Biochemist: The target is an N-acetyltransferase domain-containing protein: MNKNINIIVGDWARCKADAAAIRHAVFVQEQCVPVELEMDANDEHCIHAVAYNEHGQPLGTGRLLPDGHIGRMAVQADYRSLGVGSMLLHALIDEARVRQYLEVVLSAQLHAQDFYARHGFVAEGPVYMDAGIEHITMRHALTV

The starting design is a 71-residue minibinder: SLEEMSDELDRIFNAFMASEDLAEMLRLSREASALFERILASGDEGLLDRIIDYLIRMRAYYKEVKERAAQ

Computed backbone of the complex, before any changes:
């Protein structure tokens, strides 16, 4: 049975509990990132997106910083390959366009590079290590 | 209980911030992760705010310790 996915875009106060739970499940539990490295002071200044299924269960999240950086993209393992990541990314890019940002930028885990490339991001600079995982900077120029 | 979680949070935080042993800090990080799960399950917004604040401060301190160890 197909499930309808709903995206909520809001501030940290609105999204905090669900976004924190998703990040914990994906980054800390699954990817074994130390829990303190997953949290920073930027969340209160970000626009957040959270995906929900028809039962109100949170499936995925992402954030947009005021400088155009997108980060903390996470989708629950059982809901991957269902377009949730694309829907979250589109919601954050749409918000960036509404705010008249000229571009968005992210640090892609190398294994996700093709996903972001399909969404208009272009890799730049060298591959680098962060928390034991290879990354590359990717940038998407926005047209208003 | 919320009181037990609050006391455990303070213990983990104080021990983490007093350590310069990266292996010990990793063990305390794992304890913090388990506590974070309990706080999320409790639905208590005050404890959630506190652990998030502590984790931000732990992250900053961890980077300082790691930077010193790297010469």
């Amino acid at each position: 049975m197909n499930k309808n996915i709903n995206i909520i875009v809001g501030d940290w106060a609105r999204c905090k509990a669900d976004a924190a739970a998703i990040r914990h499940a994906v980054f800390v539990q699954e990817q074994c990132v130390p829990v303190e490295l997953e949290m920073d002071a930027n969340d209160e200044h970000c626009i957040h997106a959270v995906a929900y299924n028809e039962h109100g269960q949170p499936l995925g999240t992402g954030r947009l910083l005021p400088d155009g950086h997108i980060g903390r993209m996470a989708v629950q393992a059982d809901y991957r390959s269902l377009g949730v990541g694309s829907m979250l990314l589109h919601a954050l890019i749409d918000e960036a366009r509404v705010r008249q940002y000229l571009e968005v930028v992210l640090s892609a885990q190398l294994h996700a590079q093709d996903f972001y490339a399909r969404h208009g991001f272009v890799a730049e600079g060298p591959v680098y290590m962060d928390a034991g995982i290879e990354h590359i900077t990717m940038r998407h120029a926005l047209t208003v | 209980s919320l009181e037990e979680m609050s006391d455990e949070l303070d213990r983990i935080f104080n021990a983490f911030m007093a350590s310069e042993d990266l292996a010990e800090m990793l063990r305390l990080s794992r304890e913090a992760s388990a506590l974070f799960e309990r706080i999320l399950a409790s639905g208590d917004e005050g404890l959630l705010d506190r652990i998030i604040d502590y984790l931000i401060r732990m992250r900053a301190y961890y980077k300082e310790v790691k930077e010193r160890a790297a010469q």

Where do they meet?

Structural biologist: All structures and binding effects here are computed predictions, not laboratory measurements. The binder mainly uses helices 2 and 3 to cover a helical stretch of the target around Lys16 and His24, and the segment from Val35 to Ala41.

Biochemist: What does I52M do? Binder Ile52, on helix 3, rests against target Lys16 and Met39.

Structural biologist: The design is superior by the score and becomes the current lead. Met52 keeps Met39 and trades Lys16 for target Trp12, so its longer, flexible chain may reach a better hydrophobic partner.

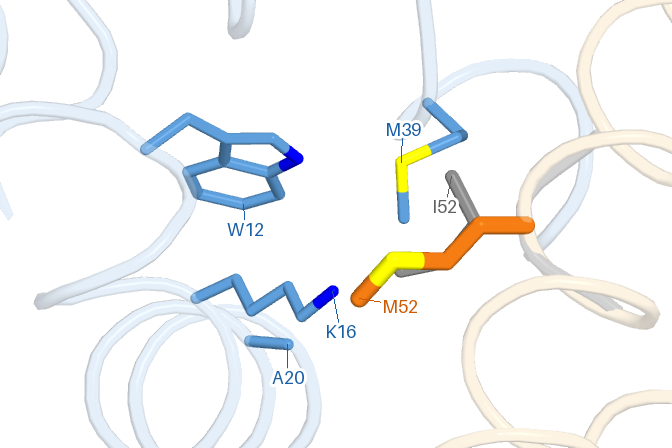
I52M near target Trp12, Lys16, Ala20 and Met39, with the old side chain gray, the new one orange and target residues blue. Each close-up shows one of several predicted models, with close polar atoms joined by dashes; the text follows the consensus of the predictions, so the two can differ.

Biochemist: And D49H, where helix 3 forms a salt bridge with target Lys16?

Structural biologist: It is far inferior to the current lead by the score. His49 hydrogen-bonds to Lys16, but a mostly neutral ring probably cannot replace aspartate's negative charge.

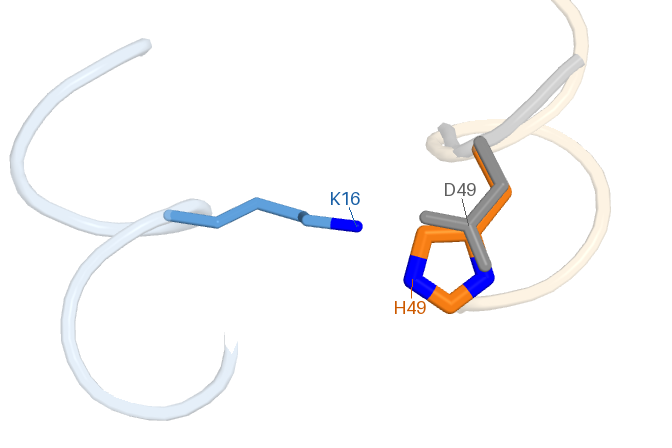
D49H beside target Lys16.

Biochemist: Farther along helix 3, Tyr62 leans on target Leu37. What about Y62R?

Structural biologist: By the score it is superior, so it joins I52M in the current lead. Arg62 retains Leu37 and adds packing and a salt bridge with target Glu36, the likely source of the gain. Elsewhere, binder Ser29 and Ser33 gain hydrogen bonds to target Val35 and His24, respectively, and binder Phe36 reaches target Ala20.

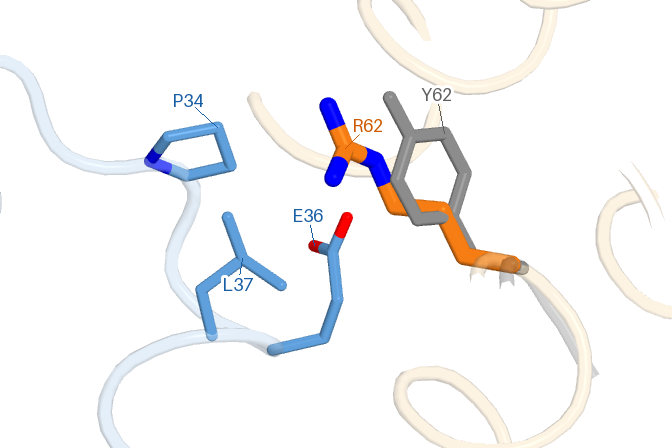
Y62R with target Pro34, Glu36 and Leu37.

Biochemist: How does S33T+L55I fare? Ser33, on helix 2, hydrogen-bonds to target His24 and touches Val35, while Leu55, on helix 3, sits against target Val35, Glu36 and Met39.

Structural biologist: This design is far inferior by the score. It cannot be placed reliably on the target, so its contacts are unknown. Both replacements branch next to the backbone, which helices tend to disfavor, but this pair cannot separate their effects.

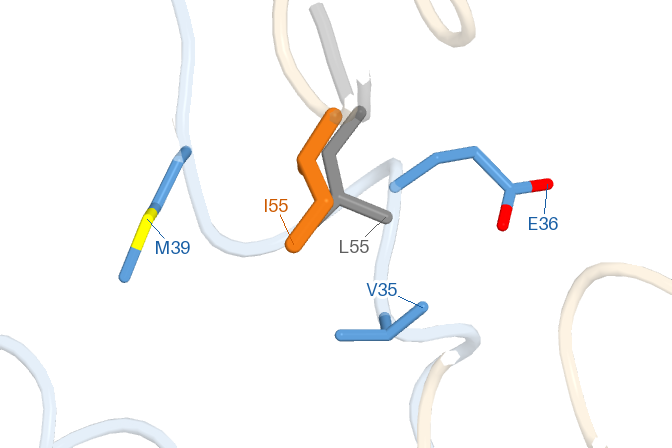
L55I with target Val35, Glu36 and Met39.

Biochemist: What happens with R62F, replacing the arginine that touches target Leu37 and pairs with Glu36?

Structural biologist: The result is far inferior by the score. Phe62 only grazes those residues and cannot form the salt bridge, suggesting that charge serves this position better than an aromatic ring.

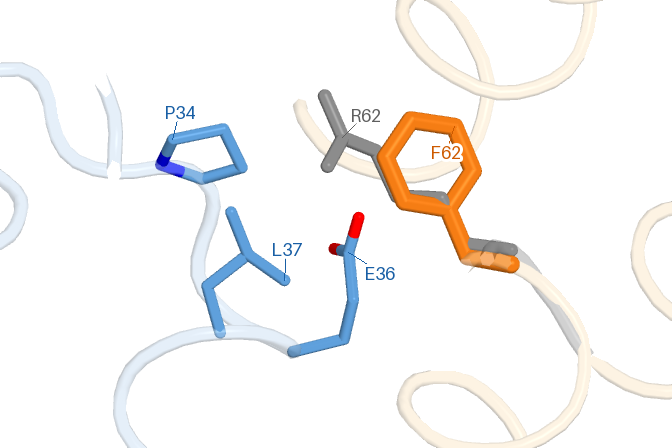
R62F near target Pro34, Glu36 and Leu37.

Biochemist: And F16H+S33Y? Binder Phe16, on helix 1, lies against target Glu36, and Ser33 meets target His24 and Val35.

Structural biologist: That pair is far inferior by the score, with no trustworthy bound arrangement. Tyrosine may crowd the serine's space, or histidine may pack less well than phenylalanine; either replacement could be responsible.

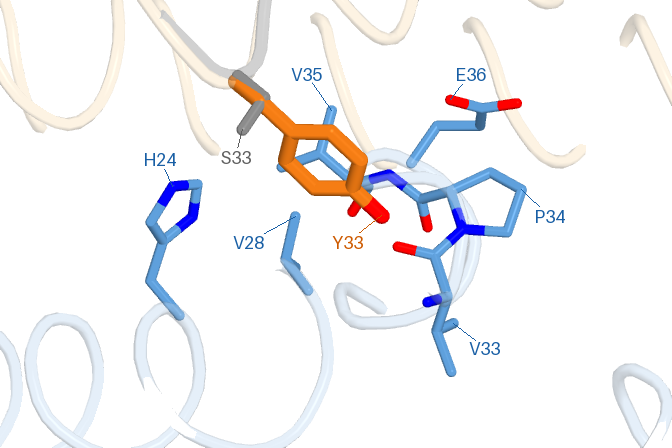
S33Y overlaid on the earlier design's pose, near target His24, Val28, Val35 and Glu36.

Biochemist: What about M52L+L55F? Binder Met52 touches target Trp12 and Met39, and Leu55 touches target Val35, Glu36 and Met39.

Structural biologist: It is about level by the score, so the current lead stays. Leu52 meets target Lys16 and Met39, while Phe55 keeps the leucine's partners. Binder Glu37 loses its hydrogen bond to target His24, and binder Ile56 loses target Met39. The pair seems tolerated, though opposing effects could be cancelling.

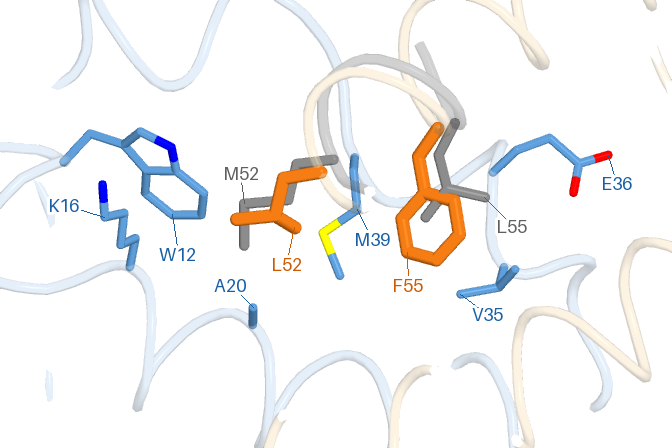
M52L+L55F among target Trp12, Lys16, Val35, Glu36 and Met39.

Biochemist: On helix 2, Ser29 hydrogen-bonds to target Glu36 and the Val35 backbone. What does S29Y do?

Structural biologist: It is inferior by the score. The binder adopts a different pose, with Tyr29 against target Leu102. Presumably the ring cannot fit where serine makes its short polar contacts.

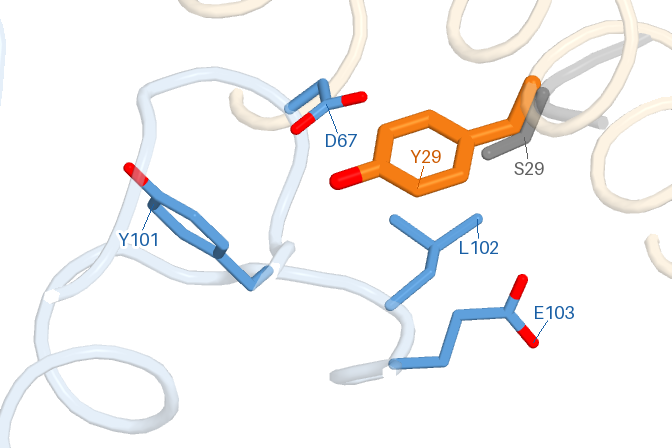
S29Y with the binders superimposed, near target Asp67, Tyr101, Leu102 and Glu103.

Biochemist: And R59K? Arg59, on helix 3, touches target Glu36 and Leu37, hydrogen-bonds to the Leu37 and Met39 backbones, and lies near the target's similarly charged Arg72.

Structural biologist: The score is essentially unchanged, and Arg59 stays. Lys59 loses the hydrogen bond to Leu37 but preserves the rest, so that bond appears dispensable.

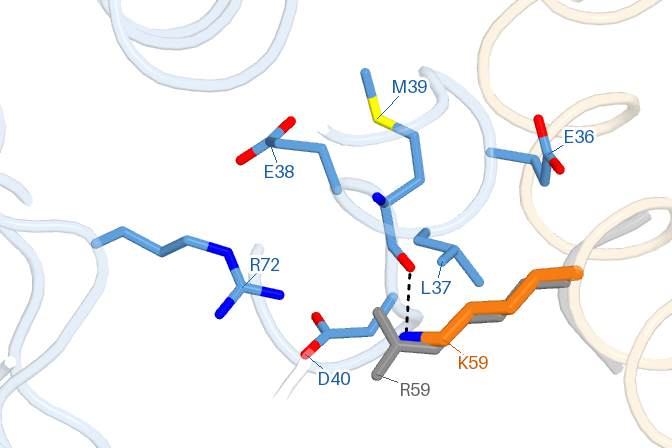
R59K alongside target Glu36 through Asp40 and Arg72.

Biochemist: What if R59Y replaces that same arginine beside the target backbone?

Structural biologist: Then the design is far inferior by the score. Tyr59 still touches target Glu36 and Leu37 but makes no backbone hydrogen bonds, and binder Arg62 loses Leu37. The rigid, bulky ring may disturb neighboring packing.

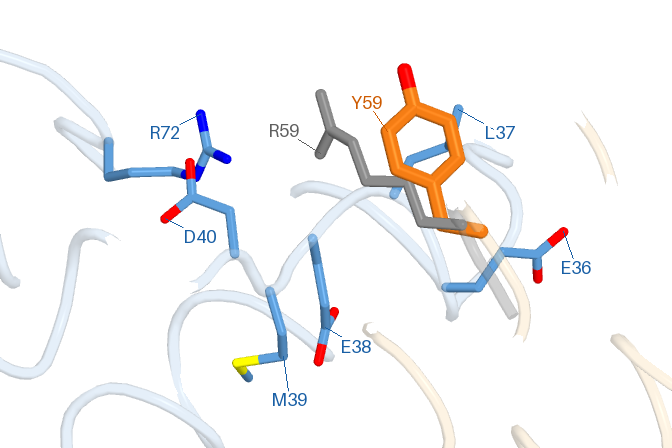
R59Y alongside target Glu36 through Asp40 and Arg72.

Biochemist: How does L55I do alone, at the leucine facing target Val35, Glu36 and Met39?

Structural biologist: By the score it is far inferior. Ile55 keeps those partners, yet binder Ser33 loses Val35, and binder Phe36 and Ile56 lose Met39. Branching beside the backbone, absent in both leucine and phenylalanine, probably shifts the surrounding fit. This replacement could suffice to explain S33T+L55I, leaving the effect of S33T unknown.

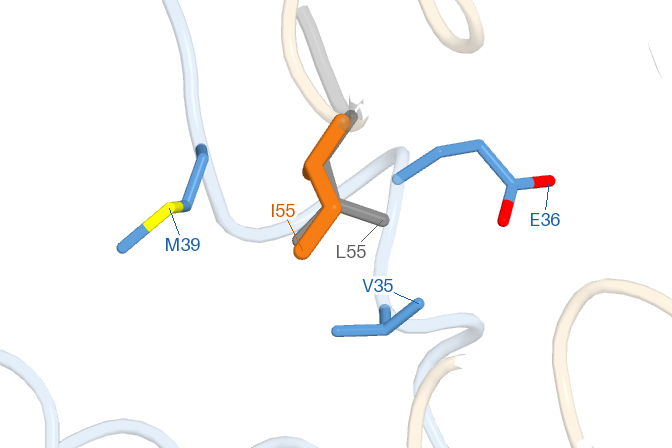
L55I facing target Val35, Glu36 and Met39.

Biochemist: And F16L, at the binder ring resting on target Glu36?

Structural biologist: It comes out far inferior by the score. Leu16 has no persistent target contact, binder Ser29 loses its bond to the target's Val35 backbone, and binder Arg62 loses target Leu37. The ring apparently supports this whole patch.

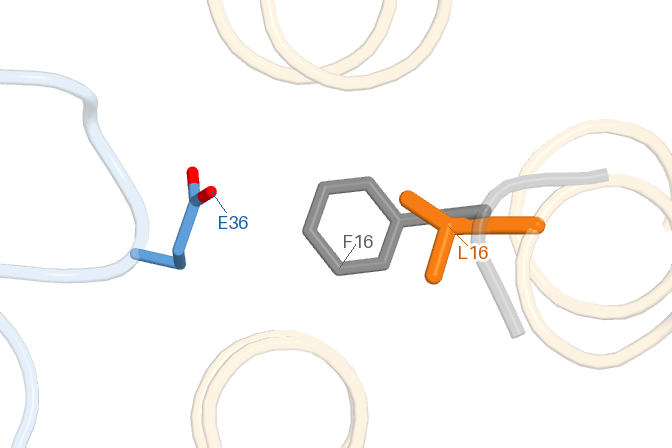
F16L beside target Glu36.

Biochemist: What about E37V+I56L? Binder Glu37, on helix 2, touches target His24 and hydrogen-bonds to it and Gln29. Ile56, on helix 3, covers target Met39, Asp40 and Ala41.

Structural biologist: This design is superior by the score, and both replacements enter the current lead. Val37 only brushes His24 and Gln29, while Leu56 keeps Met39 and Asp40. The contacts do not explain the gain. Leucine may suit the helix better, but neither replacement is isolated.

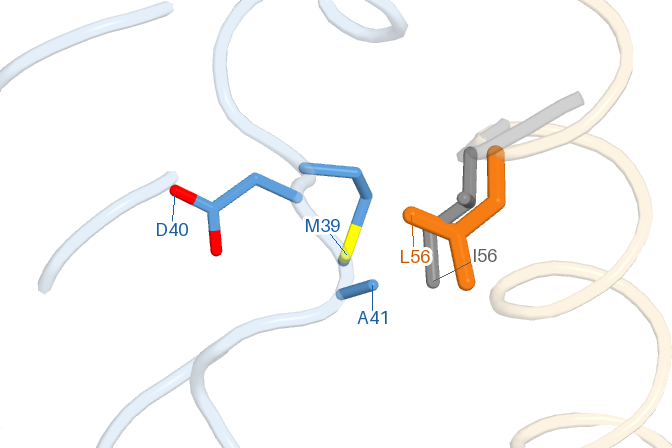
I56L with target Met39, Asp40 and Ala41.

Biochemist: Binder Phe36, on helix 2, nestles against target Ala20, His24 and Met39. How does F36Y compare?

Structural biologist: It roughly ties the current lead by the score and is not kept. Tyr36 touches target His24 and Val35, and binder Met52 gains target Lys16, so the exchanged contacts may balance.

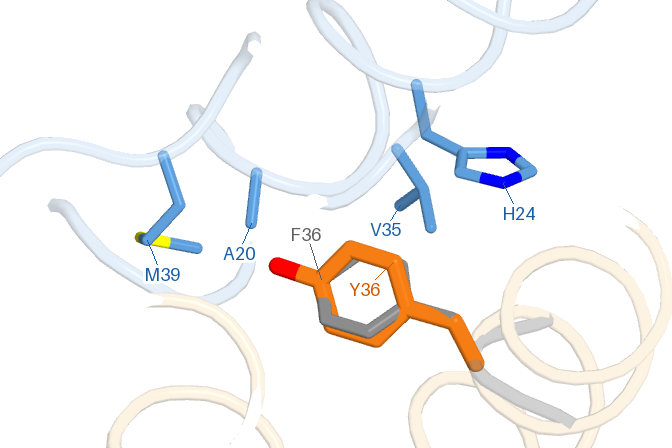
F36Y among target Ala20, His24, Val35 and Met39.

Biochemist: And R59A, at the arginine that touches target Glu36 and Leu37 and bonds to the nearby backbone?

Structural biologist: The two are comparable by the score, so the current lead stands. Ala59 touches only Glu36. Arginine's hydrogen bonds thus seem to bring little net benefit, perhaps offset by repulsion from target Arg72. That points to bulk as tyrosine's problem here.

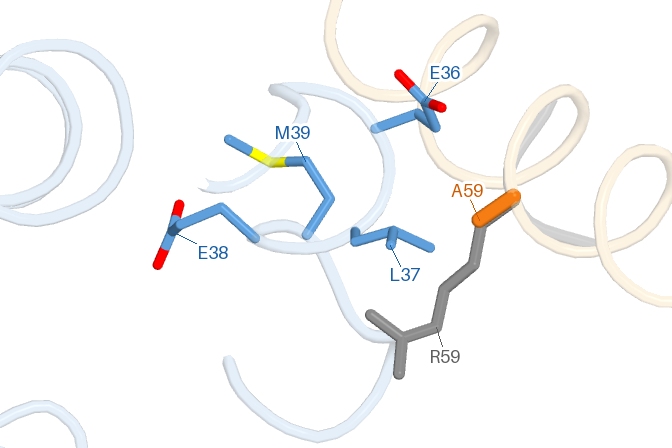
R59A near target Glu36, Leu37, Glu38 and Met39.

Biochemist: What does R62K do, given the arginine's packing against target Glu36 and Leu37 and its salt bridge?

Structural biologist: It is about even by the score, and Arg62 remains. Lys62 keeps the Glu36 salt bridge without the packing, while binder Met52 gains target Lys16. Positive charge looks like the important feature.

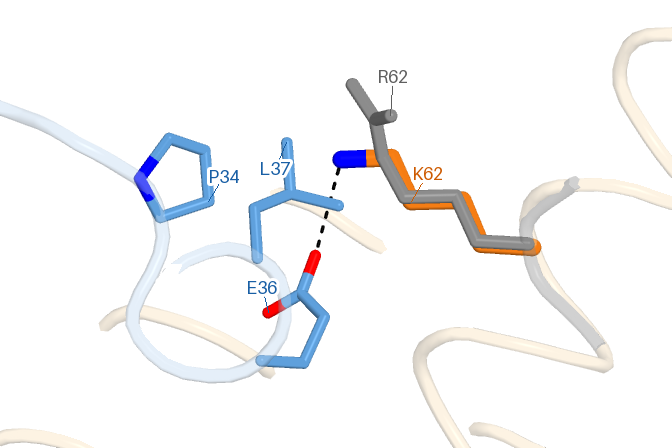
R62K with target Pro34, Glu36 and Leu37.

Biochemist: Which design is best overall?

Structural biologist: The one carrying E37V+I52M+I56L+Y62R, which is far superior to the start by the score and has a confidently predicted interface: SLEEMSDELDRIFNAFMASEDLAEMLRLSREASALFVRILASGDEGLLDRIMDYLLRMRAYRKEVKERAAQ

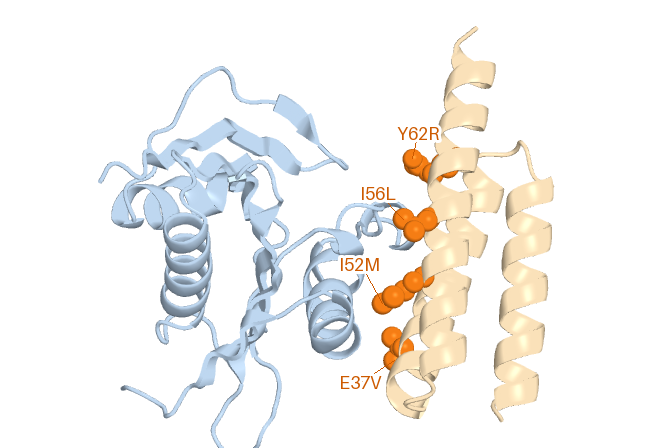
The whole final complex, with the target pale blue, the binder pale orange and side chains that differ from the start as orange spheres.

Biochemist: What does this target want from a binder?

Structural biologist: The predictions favor hydrophobic packing around target Met39, supplied by binder Phe36, Met52, Leu55 and Leu56, with Met52 also reaching target Trp12. They favor complementary charges on either side: Asp49 for target Lys16, and arginine or lysine at binder position 62 for target Glu36. Binder Phe16 against that glutamate also seems important, as do small hydrogen-bonding side chains at positions 29 and 33.

On the binder, position 36 accepts tyrosine, 59 accepts lysine or alanine, and 37 can be valine, at least alongside Leu56. The predictions disfavor aromatic rings at 29, 59 and 62, histidine at 49, leucine at 16 and isoleucine at 55.